Q: The target is an SRPBCC family protein from Rhodobacterales, and the binder is a small designed protein. Every structure here is computed, and so is every change in binding, which reflects how a structure prediction model rates each variant's interface; nothing is measured.
Target sequence: MDFTARSDIEAPIDHVFAQVTDFPAFERSIMRRGGDVERIQGGDAPAVGTKWRVKFRMRGKDRVVMAEIVKVDAPHGLTVDVTSPSVDGTTRVELVALSRARTRLIVSADAGAKSIPAKLMMQSIRFAKGKTEQRFKDVVATFAKDVESRYRG
Starting binder: QSSAISLFAYAIRQIAALELLADIGEKDPDKLSPEDFDALLAAALDLDDDPSDEDIEEILRRFR

Computed backbone of the complex, before any changes:
């Protein structure tokens, strides 16, 4: 399962990259949505090896997800691996300066199964790809508008 | 909600939702039709809503 979305942002690339790598804001977003997040490695500067443990309580059970930065190419990109017992995923952010005041954001995400039951489940997800892909595109567009609004104030 | 949404918070929530679906498929594989899976995944990934435990339980009840 994989998705790609693109959005142009009326803001300089360094501003966009700072918003993408605003780790305290990311942590607050998880907590606002009921998650329990702990940064178990690394600091606020974007660096390979920065790592979080995140728990969501779903059906009376803590679901634990690990996130780790595996690539940093400031200000042009960042890759985060997300892992769980049965499913792994990767999110890649690429930034392209279109001008001094305009940046193209390209986000791709994929997910893969680690177990036979999860692999069979993931084969079914391709029937829902249209709805799931549109939701992914909407998330990226909303993020892009938020970044733009914060730059212009 | 007008709060800022982190791209990585979305990705983490997506993996958590997929892990939940994999757990359901392992315990009760006959209940994951493509249509039921689509509905559960879409509902679990609603980023503009903060689903309650009751909302999640209702979605999952459809699969039991």
């Amino acid at each position: 399962m994989d998705f790609t979305a693109r959005s142009d942002i009326e803001a300089p690339i360094d501003h966009v990259f700072a918003q993408v790598t605003d780790f305290p804001a990311f942590e607050r977003s998880i907590m606002r949505r009921g998650g329990d997040v702990e940064r178990i490695q690394g600091g606020d500067a974007p660096a390979v090896g920065t790592k979080w443990r995140v728990k969501f309580r779903m059906r009376g059970k803590d679901r634990v997800v690990m996130a780790e930065i595996v690539k940093v190419d400031a200000p042009h990109g960042l890759t985060v691996d997300v892992t769980s017992p049965s499913v792994d995923g990767t999110t890649r952010v690429e930034l392209v300066a279109l001008s001094r005041a305009r940046t193209r954001l390209i986000v791709s995400a994929d997910a893969g199964a680690k177990s036979i039951p999860a692999k069979l489940m993931m084969q079914s997800i391709r029937f829902a790809k249209g709805k799931t892909e549109q939701r992914f595109k909407d998330v990226v567009a909303t993020f892009a508008k938020d970044v733009e609004s914060r730059y212009r104030g | 909600q007008s709060s800022a949404i982190s791209l990585f918070a979305y990705a983490i929530r997506q993996i958590a939702a997929l892990e939940l679906l994999a757990d359901i498929g392992e315990k009760d594989p006959d209940k994951l039709s493509p249509e039921d899976f689509d509905a559960l995944l879409a509902a679990a990934l609603d980023l503009d809503d903060d689903p309650s435990d009751e909302d999640i339980e209702e979605i999952l009840r459809r699969f039991r």
The first step is p.Asp23Glu/p.Glu57Ile. Binder Asp23, on helix 1, forms a salt bridge with target Arg63, while Glu57, on helix 3, only grazes target Arg59. Does p.Asp23Glu/p.Glu57Ile improve binding, or is it a liability?

A: Neither; it's predicted to be neutral, so the starting design remains the incumbent. Glu23 keeps the salt bridge with Arg63 and adds one with target Lys61, while Ile57 has no steady contact. Both acids suit this basic patch, which probably explains why little changes.

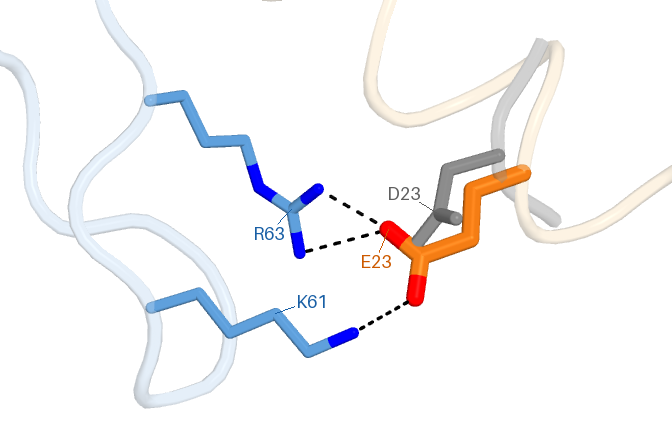
Close-up of p.Asp23Glu, with the old side chain in gray, the new one in orange and target residues Lys61 and Arg63 in blue. Only one of the repeated predictions is pictured each time, with dashes for its possible hydrogen bonds; the text follows the consensus of the predictions, so the two can differ.

Q: Next is p.Ala16Leu/p.Asp38Trp/p.Asp50Gln. Ala16, on helix 1, packs against target Phe56. Asp38, on helix 2, packs on target Ala128 and its side chain hydrogen-bonds to that residue's backbone. Asp50, in a loop, is only marginally near Arg33 and Gly34. Does the combination reduce the binder's affinity for the target?

A: No, predicted affinity seems steady, and nothing is carried forward. Leu16 reaches Phe56, Met58 and Arg63, and Trp38 lies against Phe127, Ala128 and Lys131. Gln50 has only a marginal contact with Lys131. Meanwhile binder Ile12 loses Phe56 and Ile15 loses Val65, so the larger side chains may gain contacts at their neighbors' expense.

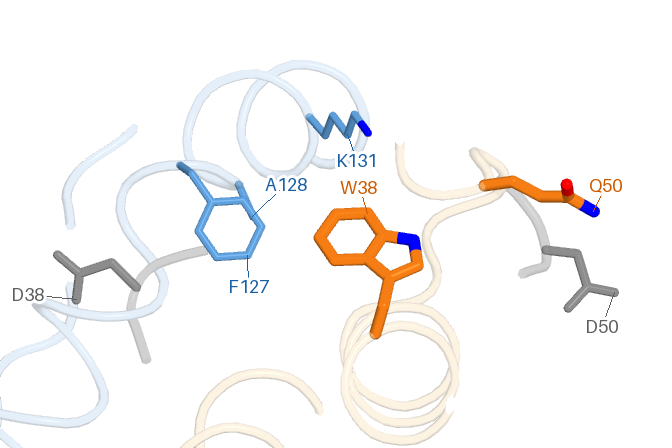
Close-up of p.Asp38Trp and p.Asp50Gln, with the old binder laid onto the new pose and target residues Phe127, Ala128 and Lys131 drawn.

Q: What happens to binding in the p.Ile5Met/p.Gln14Glu variant? Ile5 sits in the loop before helix 1, loosely placed near target Ser29, Arg33, Val139, Thr142 and Phe143. Gln14, on helix 1, is at the fringe of Met1, Phe3 and Thr132.

A: It likely stays put, so the incumbent is unchanged. Met5 is still only loosely placed, near Ser29, Arg32 and Phe143, and Glu14 has the same weak neighbors as Gln14. Swapping one flexible, marginal contact for another gives little reason to expect a change.

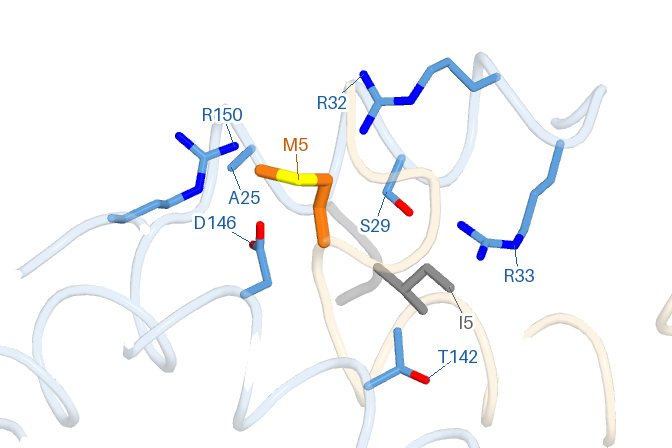
Close-up of p.Ile5Met, with target residues Ala25, Ser29, Arg32, Arg33, Thr142, Asp146 and Arg150 drawn.

Q: Position 5 comes up again in p.Ile5Leu/p.Asp46Tyr, made from the same starting design. Ile5 has those loose contacts, and Asp46, near the end of helix 2, lies just within reach of target Arg135. Does this pair sacrifice binding strength?

A: No, predicted strength is preserved, though not raised, and neither substitution is kept. Leu5 now packs on Arg33 and Val139. Tyr46 packs on Lys131 and Arg135, and its side chain hydrogen-bonds to the backbone of Lys131. The contacts look richer, yet they don't explain why the prediction fails to rise.

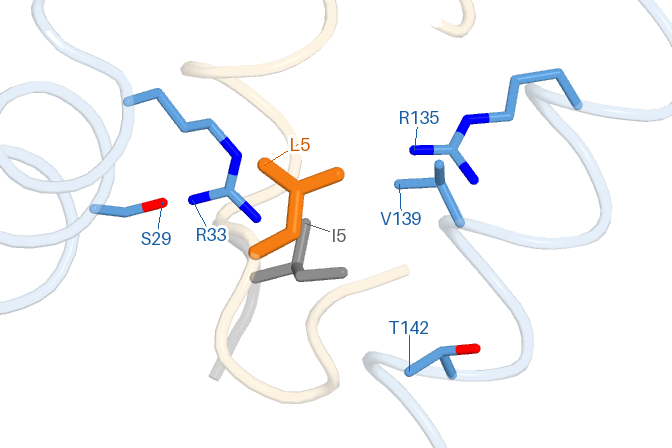
Close-up of p.Ile5Leu, with target residues Ser29, Arg33, Arg135, Val139 and Thr142 drawn.

Q: Now p.Ala4Pro/p.Ala9Glu. Ala4, in the leading loop, has slight contact with target Ser29 and Arg32. Ala9, on the first turns of helix 1, packs on target Phe26. Characterise the binding outcome.

A: Improved binding, by prediction, and both substitutions join the incumbent. Pro4 packs on Thr142 and Asp146. Glu9 keeps Phe26, adds Ser29 and Ile30, hydrogen-bonds to Ser29 and forms a salt bridge with Arg33. An acid facing a basic arginine is a plausible source of the gain, but the two changes arrive together, so neither can be credited alone.

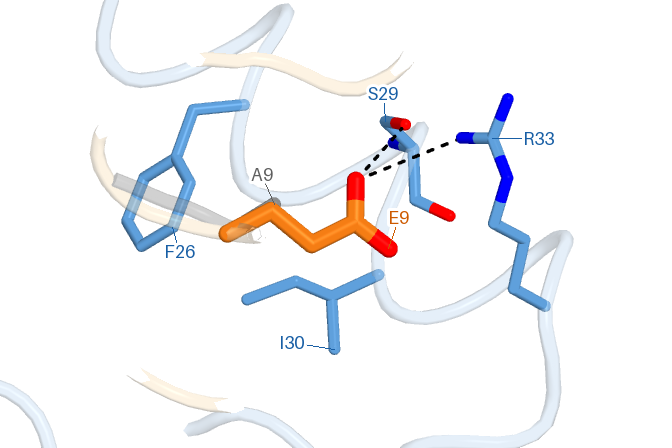
Close-up of p.Ala9Glu, with target residues Phe26, Ser29, Ile30 and Arg33 drawn.

Q: From that new incumbent, the step is p.Gly25Tyr/p.Leu47Pro. Gly25, towards the end of helix 1, and Leu47, in the loop after helix 2, both lack steady contact with the target. Would this strengthen how the binder grips the target?

A: No, predicted binding stays roughly where it was, and the incumbent stands. Tyr25 does find partners, packing on target Leu120 and Met121, and Pro47 packs on Arg33. An aromatic ring suits the greasy Leu120 and Met121, but here the added contact brings no overall gain.

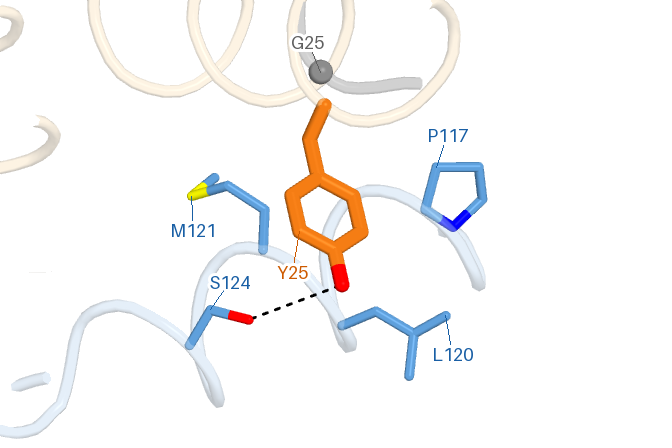
Close-up of p.Gly25Tyr, with target residues Pro117, Leu120, Met121 and Ser124 drawn.

Q: Tyr25 returns in p.Gly25Tyr/p.Asp38Ala/p.Asp49Ser. In the incumbent, Asp38 packs on target Lys131 and forms a salt bridge with Arg135. Gly25 and Asp49, the latter in a loop, have no steady contacts. Does the trio improve binding, or is it a liability?

A: Neither; the prediction is neutral, and none of the three is adopted. Tyr25 again packs on Leu120 and Met121. Ala38 is left with weak contact to Ile125 and Ala128, and Ser49 still has no steady contact. The tyrosine's contacts may offset the lost salt bridge, though the trio can't show that.

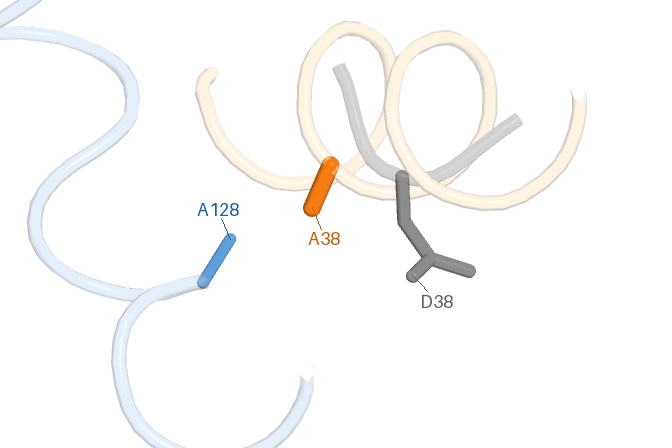
Close-up of p.Asp38Ala, with the old binder laid onto the new pose and target residue Ala128 drawn.

Q: The next step, p.Ala39Asp/p.Ala42Ser, places two polar residues on helix 2. Ala39 has no steady target contact, and Ala42 has a faint one with Arg135. Does it reduce the binder's affinity for the target?

A: No, affinity seems steady in the prediction, and the incumbent is kept. Asp39 forms a salt bridge with Lys131, and Ser42 hydrogen-bonds to Arg135 through both side chain and backbone. Elsewhere, Leu7 loses target Leu105 and Ile24 loses Arg59, which may cancel the polar gains.

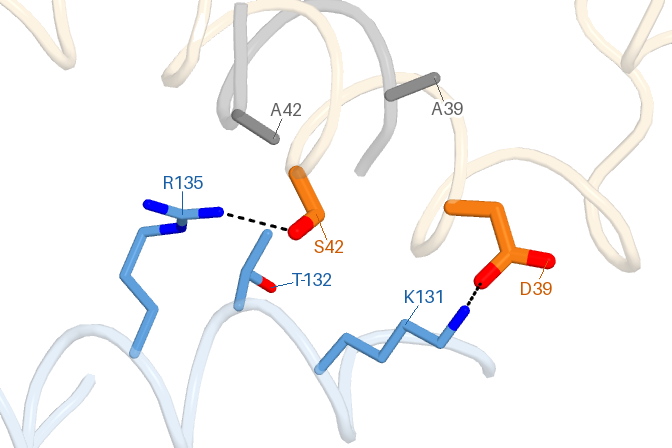
Close-up of p.Ala42Ser and p.Ala39Asp, with the old binder laid onto the new pose and target residues Lys131, Thr132 and Arg135 drawn.

Q: What happens to binding in the p.Ile5His/p.Glu9Ala/p.Asp38Leu variant? In the incumbent, Ile5 packs on target Val139. Glu9 touches Phe26, Ser29 and Ile30, with its hydrogen bond to Ser29 and salt bridge to Arg33. Asp38 has its Lys131 contact and Arg135 salt bridge.

A: It likely goes down, so all three are dropped. The binder shifts in its modelled pose: His5 packs on Ala25, Ala9 keeps only Ser29 and Ile30, and Leu38 packs on Phe127. Two acids that paired with target arginines are gone, a likely contributor, though the blame can't be divided among three changes.

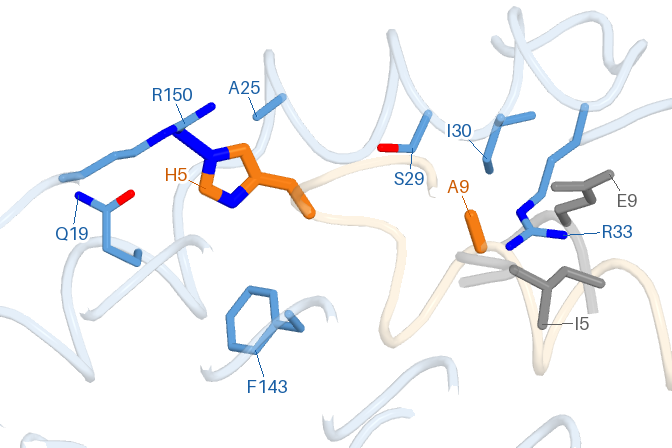
Close-up of p.Ile5His and p.Glu9Ala, with the old binder laid onto the new pose and target residues Gln19, Ala25, Ser29, Ile30, Arg33, Phe143 and Arg150 drawn.

Q: Position 9 is tested again in p.Glu9Tyr/p.Glu19Phe. Glu9 has the contacts just described. Glu19, midway along helix 1, packs on target Pro85 and Ser86, and its side chain hydrogen-bonds to Ser84 and to Ser86, including the latter's backbone. Does the pair sacrifice binding strength?

A: Yes, strength is sacrificed, and by a large margin in the prediction; the incumbent holds. The model no longer settles on a reliable placement, so there are no new contacts to interpret. Both substitutions trade a charged, hydrogen-bonding side chain for an aromatic one, which may leave polar target residues unsatisfied.

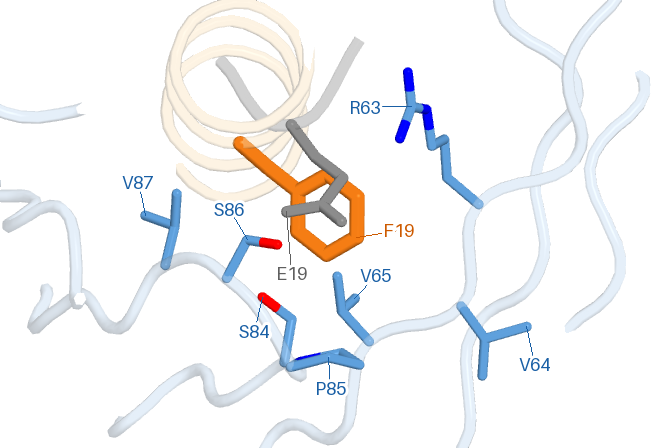
Close-up of p.Glu19Phe, with target residues Arg63, Val64, Val65, Ser84, Pro85, Ser86 and Val87 drawn.

Q: Characterise the binding outcome of p.Ser3Glu/p.Ala42Ser. Ser3, in the leading loop, hydrogen-bonds to target Arg150 and, through its backbone, to Arg33. Ala42 barely reaches Arg135.

A: Unchanged binding, as predicted, with neither substitution carried forward. Glu3 forms salt bridges with Arg32 and Arg150 and keeps the backbone hydrogen bond to Arg33, while Ser42 hydrogen-bonds to Arg135. The new charge pairing is sensible chemistry, but the contacts don't reveal why it adds nothing overall.

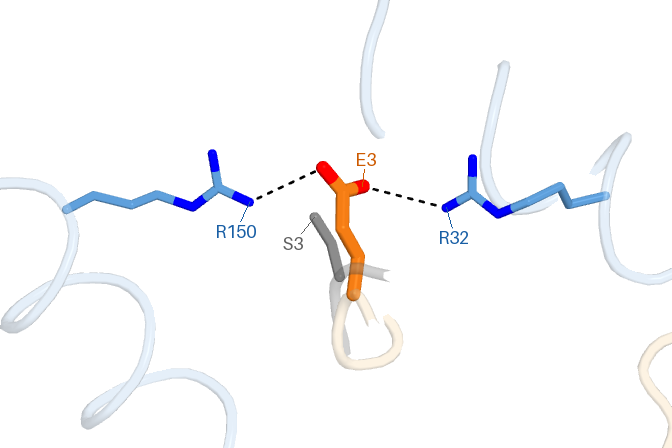
Close-up of p.Ser3Glu, with target residues Arg32 and Arg150 drawn.

Q: Would p.Glu9Asn/p.Leu18Gln strengthen how the binder grips the target? Glu9 still holds Ser29 and Arg33, and Leu18, in the middle of helix 1, packs on target Val87 and Met121.

A: No, it weakens the predicted grip severely, and the incumbent stays. Once more no dependable pose emerges. Asn9 is polar but uncharged, so it can't replace the salt bridge to Arg33, and Gln18 puts a polar group against hydrophobic residues. Either could matter; the pair doesn't separate them.

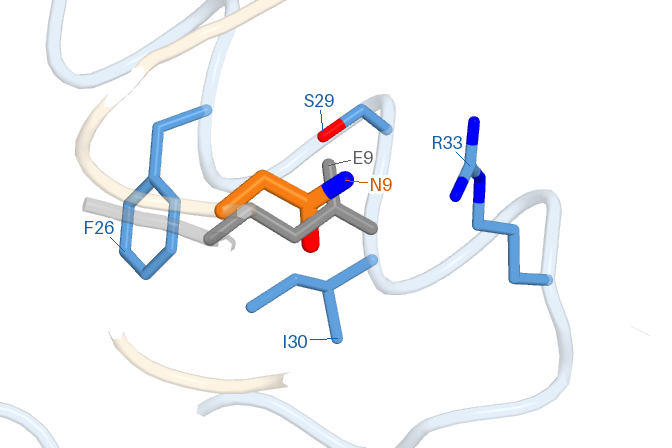
Close-up of p.Glu9Asn, with target residues Phe26, Ser29, Ile30 and Arg33 drawn.

Q: Then comes p.Ile12Met/p.Leu18Tyr. Ile12, on helix 1, is buried among target Phe26, Val54, Phe56, Val65, Ala67 and Val82, and Leu18 rests on Val87 and Met121. Does it improve binding, or is it a liability?

A: Neither; it's neutral by prediction, and the incumbent is retained. Met12 keeps all six of its predecessor's partners. Tyr18 keeps Val87 and Met121 and adds Ala111, Met122 and Ile125. Both newcomers are large and mostly hydrophobic, which probably lets them stand in for the originals.

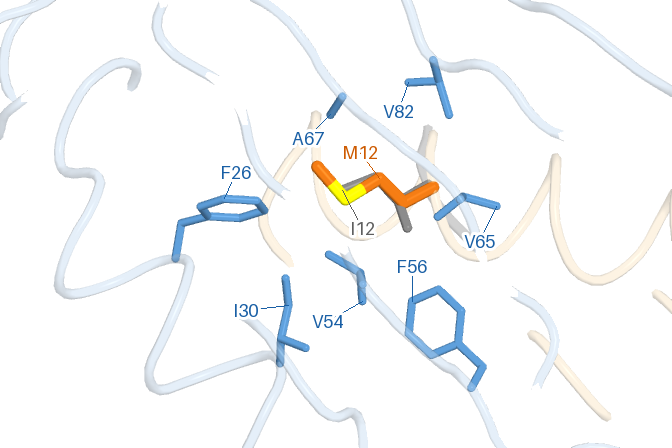
Close-up of p.Ile12Met, with target residues Phe26, Ile30, Val54, Phe56, Val65, Ala67 and Val82 drawn.

Q: Does p.Tyr10Ile/p.Leu18Val/p.Glu19Thr reduce the binder's affinity for the target? Tyr10, on helix 1, packs on target Phe136 and Val139. Leu18 covers Val87 and Met121, and Glu19 has its hydrogen bonds to Ser84 and Ser86.

A: Yes, predicted affinity seems to decrease sharply, so all three are discarded. The modelled placement is again unreliable. Each new side chain is smaller than the old one, and Thr19 also lacks the glutamate's charge, so lost reach is a reasonable suspicion, with no way to single out a culprit.

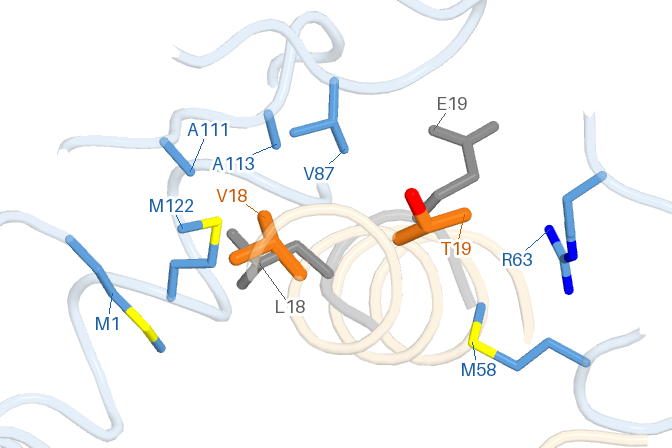
Close-up of p.Leu18Val and p.Glu19Thr, with target residues Met1, Met58, Arg63, Val87, Ala111, Ala113 and Met122 drawn.

Q: What happens to binding in the p.Phe8Leu/p.Ile12Val variant? Phe8, on helix 1, packs on target Val20, Phe26, Leu78 and Val80. Ile12 has its six hydrophobic neighbors.

A: It likely goes up, and both substitutions enter the incumbent. Leu8 packs on Phe23, Phe26 and Val80; Val12 keeps Phe26, Val54, Phe56 and Val65. Elsewhere, binder Asp50 gains a side-chain hydrogen bond to the backbone of Gly60, and Pro51 packs on Met58. Smaller hydrophobic side chains may simply fit this pocket more easily, though the shares of the two are unknown.

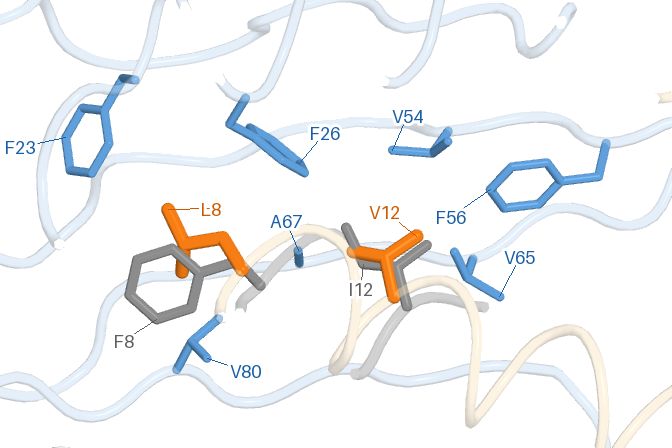
Close-up of p.Ile12Val and p.Phe8Leu, with target residues Phe23, Phe26, Val54, Phe56, Val65, Ala67 and Val80 drawn.

Q: Against this updated incumbent, the step is p.Leu18Thr/p.Asp46Glu/p.Asp49Glu. Leu18 packs on target Met1, Val87 and Met121, Asp46 forms a salt bridge with Arg135, and Asp49 packs on Gly34. Does it sacrifice binding strength?

A: Yes, some strength is sacrificed in the prediction, and the incumbent is kept. Thr18 retains only Val87, while Glu46 and Glu49 have no steady contacts. A smaller, more polar residue at 18 and a lost salt bridge at 46 both fit the decline, but they can't be separated.

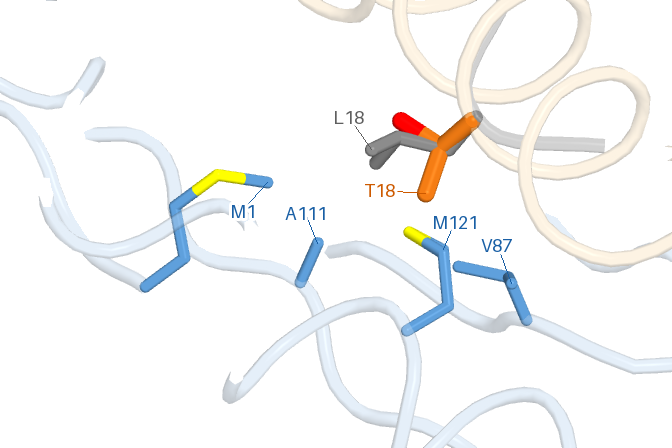
Close-up of p.Leu18Thr, with target residues Met1, Val87, Ala111 and Met121 drawn.

Q: Characterise the binding outcome of p.Ser6Val/p.Ile15Tyr/p.Asp38Met. Ser6, just before helix 1, lightly meets target Phe26 and Phe143. Ile15, on helix 1, packs on Val65, Val82, Val87 and Gly89. Asp38 packs on Ala128, Lys129 and Lys131 and hydrogen-bonds to Thr132 and to the backbones of Gly130, Lys131 and Thr132.

A: Badly impaired binding, according to the prediction, and none of it is kept. Val6 packs on Phe26 and Ser29. Tyr15 loses Val65 and Val87 but gains hydrogen bonds to Thr91 and to the backbones of Thr90 and Asp110. Met38 keeps packing contacts without the hydrogen bonds. That loss may contribute, but the contacts don't account for so large a drop.

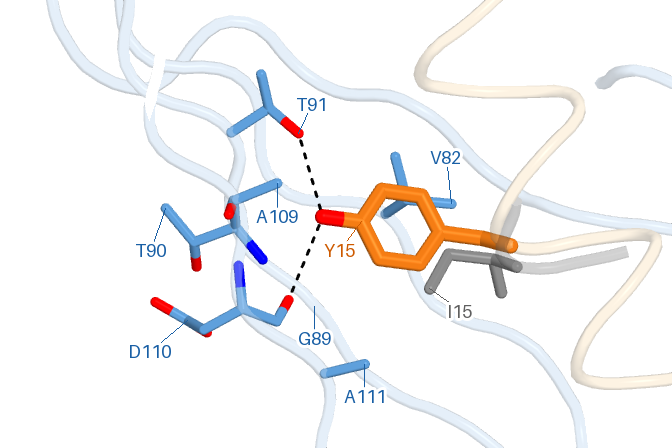
Close-up of p.Ile15Tyr, with target residues Val82, Gly89, Thr90, Thr91, Ala109, Asp110 and Ala111 drawn.

Q: Would p.Leu7Ile/p.Tyr10Leu/p.Phe37Trp strengthen how the binder grips the target? Leu7, on helix 1, packs on target Val93, Leu105, Val107, Val140 and Phe143. Tyr10 lies on Phe136 and Val139, and Phe37, on helix 2, on Met121 and Ile125.

A: No, predicted binding stays roughly where it was, and the incumbent is untouched. Ile7 loses only Leu105, while Leu10 and Trp37 keep their predecessors' partners. Each swap exchanges one hydrophobic side chain for another, which probably explains the tolerance.

Q: The next step is p.Leu20Met/p.Gly25Tyr/p.Phe63Ile. Leu20, on helix 1, packs on target Met58 and Arg59. Gly25 has no steady contact, and Phe63, near the end of helix 3, packs on Lys131. Does it improve binding, or is it a liability?

A: It improves binding in the prediction, and all three are adopted. Met20 keeps Met58 and Arg59 and adds Arg63; Tyr25 packs on Leu120 and Met121, as in its earlier appearances; Ile63 has no steady contact. The longer methionine and the aromatic tyrosine may both help, but Tyr25 came with no gain in two other combinations, so the credit stays shared.

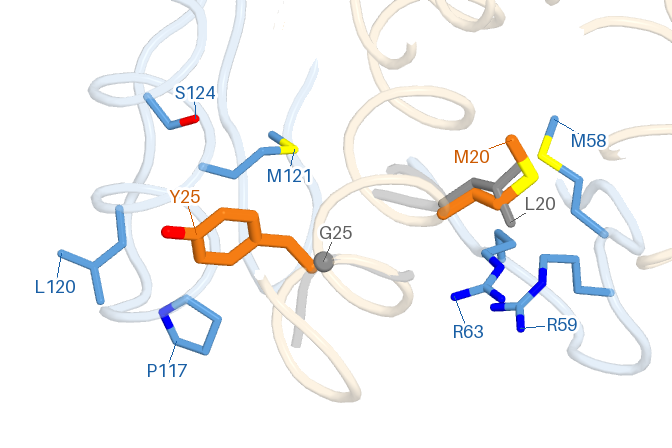
Close-up of p.Leu20Met and p.Gly25Tyr, with target residues Met58, Arg59, Arg63, Pro117, Leu120, Met121 and Ser124 drawn.

Q: Which design ends up as the overall best?

A: The one from that last step, predicted to be far better than the starting design. It carries p.Ala4Pro/p.Phe8Leu/p.Ala9Glu/p.Ile12Val/p.Leu20Met/p.Gly25Tyr/p.Phe63Ile.
Final binder: QSSPISLLEYAVRQIAALEMLADIYEKDPDKLSPEDFDALLAAALDLDDDPSDEDIEEILRRIR

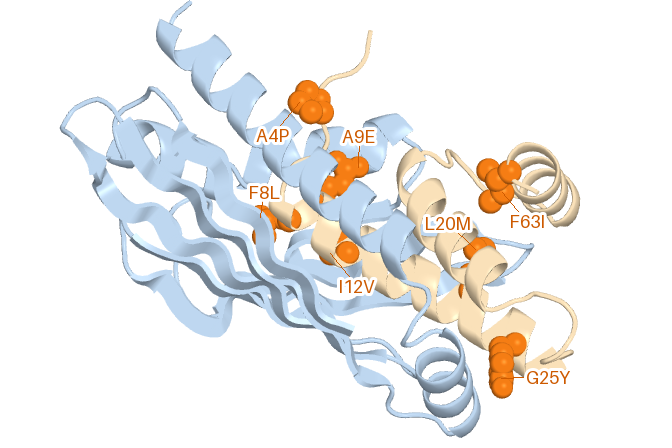
The whole final complex, with the target in pale blue, the binder in pale orange and the side chains that differ from the start shown as orange spheres.

Q: What, then, does this target want from a binder?

A: The predictions favor a first helix that is mainly hydrophobic, with acids at chosen points. Positions 7, 8, 10 and 12 face greasy target residues and accept several hydrophobic side chains: Leu or Ile at 7, Tyr or Leu at 10, and Ile, Met or Val at 12. Leu8 and Val12 arrived with a gain. Position 18 seems to need bulk: Leu and Tyr hold up, while Gln, Val and Thr appear only in weakened combinations. Ile15 is best left alone, since its one replacement, Tyr, came with a large loss.

Glu9, facing Ser29 and Arg33, and Glu19, facing Ser84 and Ser86, look most worth keeping. Every combination that removed either was predicted to be worse, usually far worse, though none tested one alone. An acid at 23 suits Lys61 and Arg63, and Met20 and Tyr25 are reasonable choices beside it.

Helix 2 is less clear. Asp38 makes many polar contacts in the final design, yet Trp and Ala were tolerated there in earlier designs, while Leu and Met appeared only in losing combinations. Extra polar contacts at 3, 39 and 42 brought no predicted gain. So the advice is to protect the hydrophobic face and the two glutamates of helix 1, avoid small or polar residues at 18, and not assume that every added contact strengthens binding.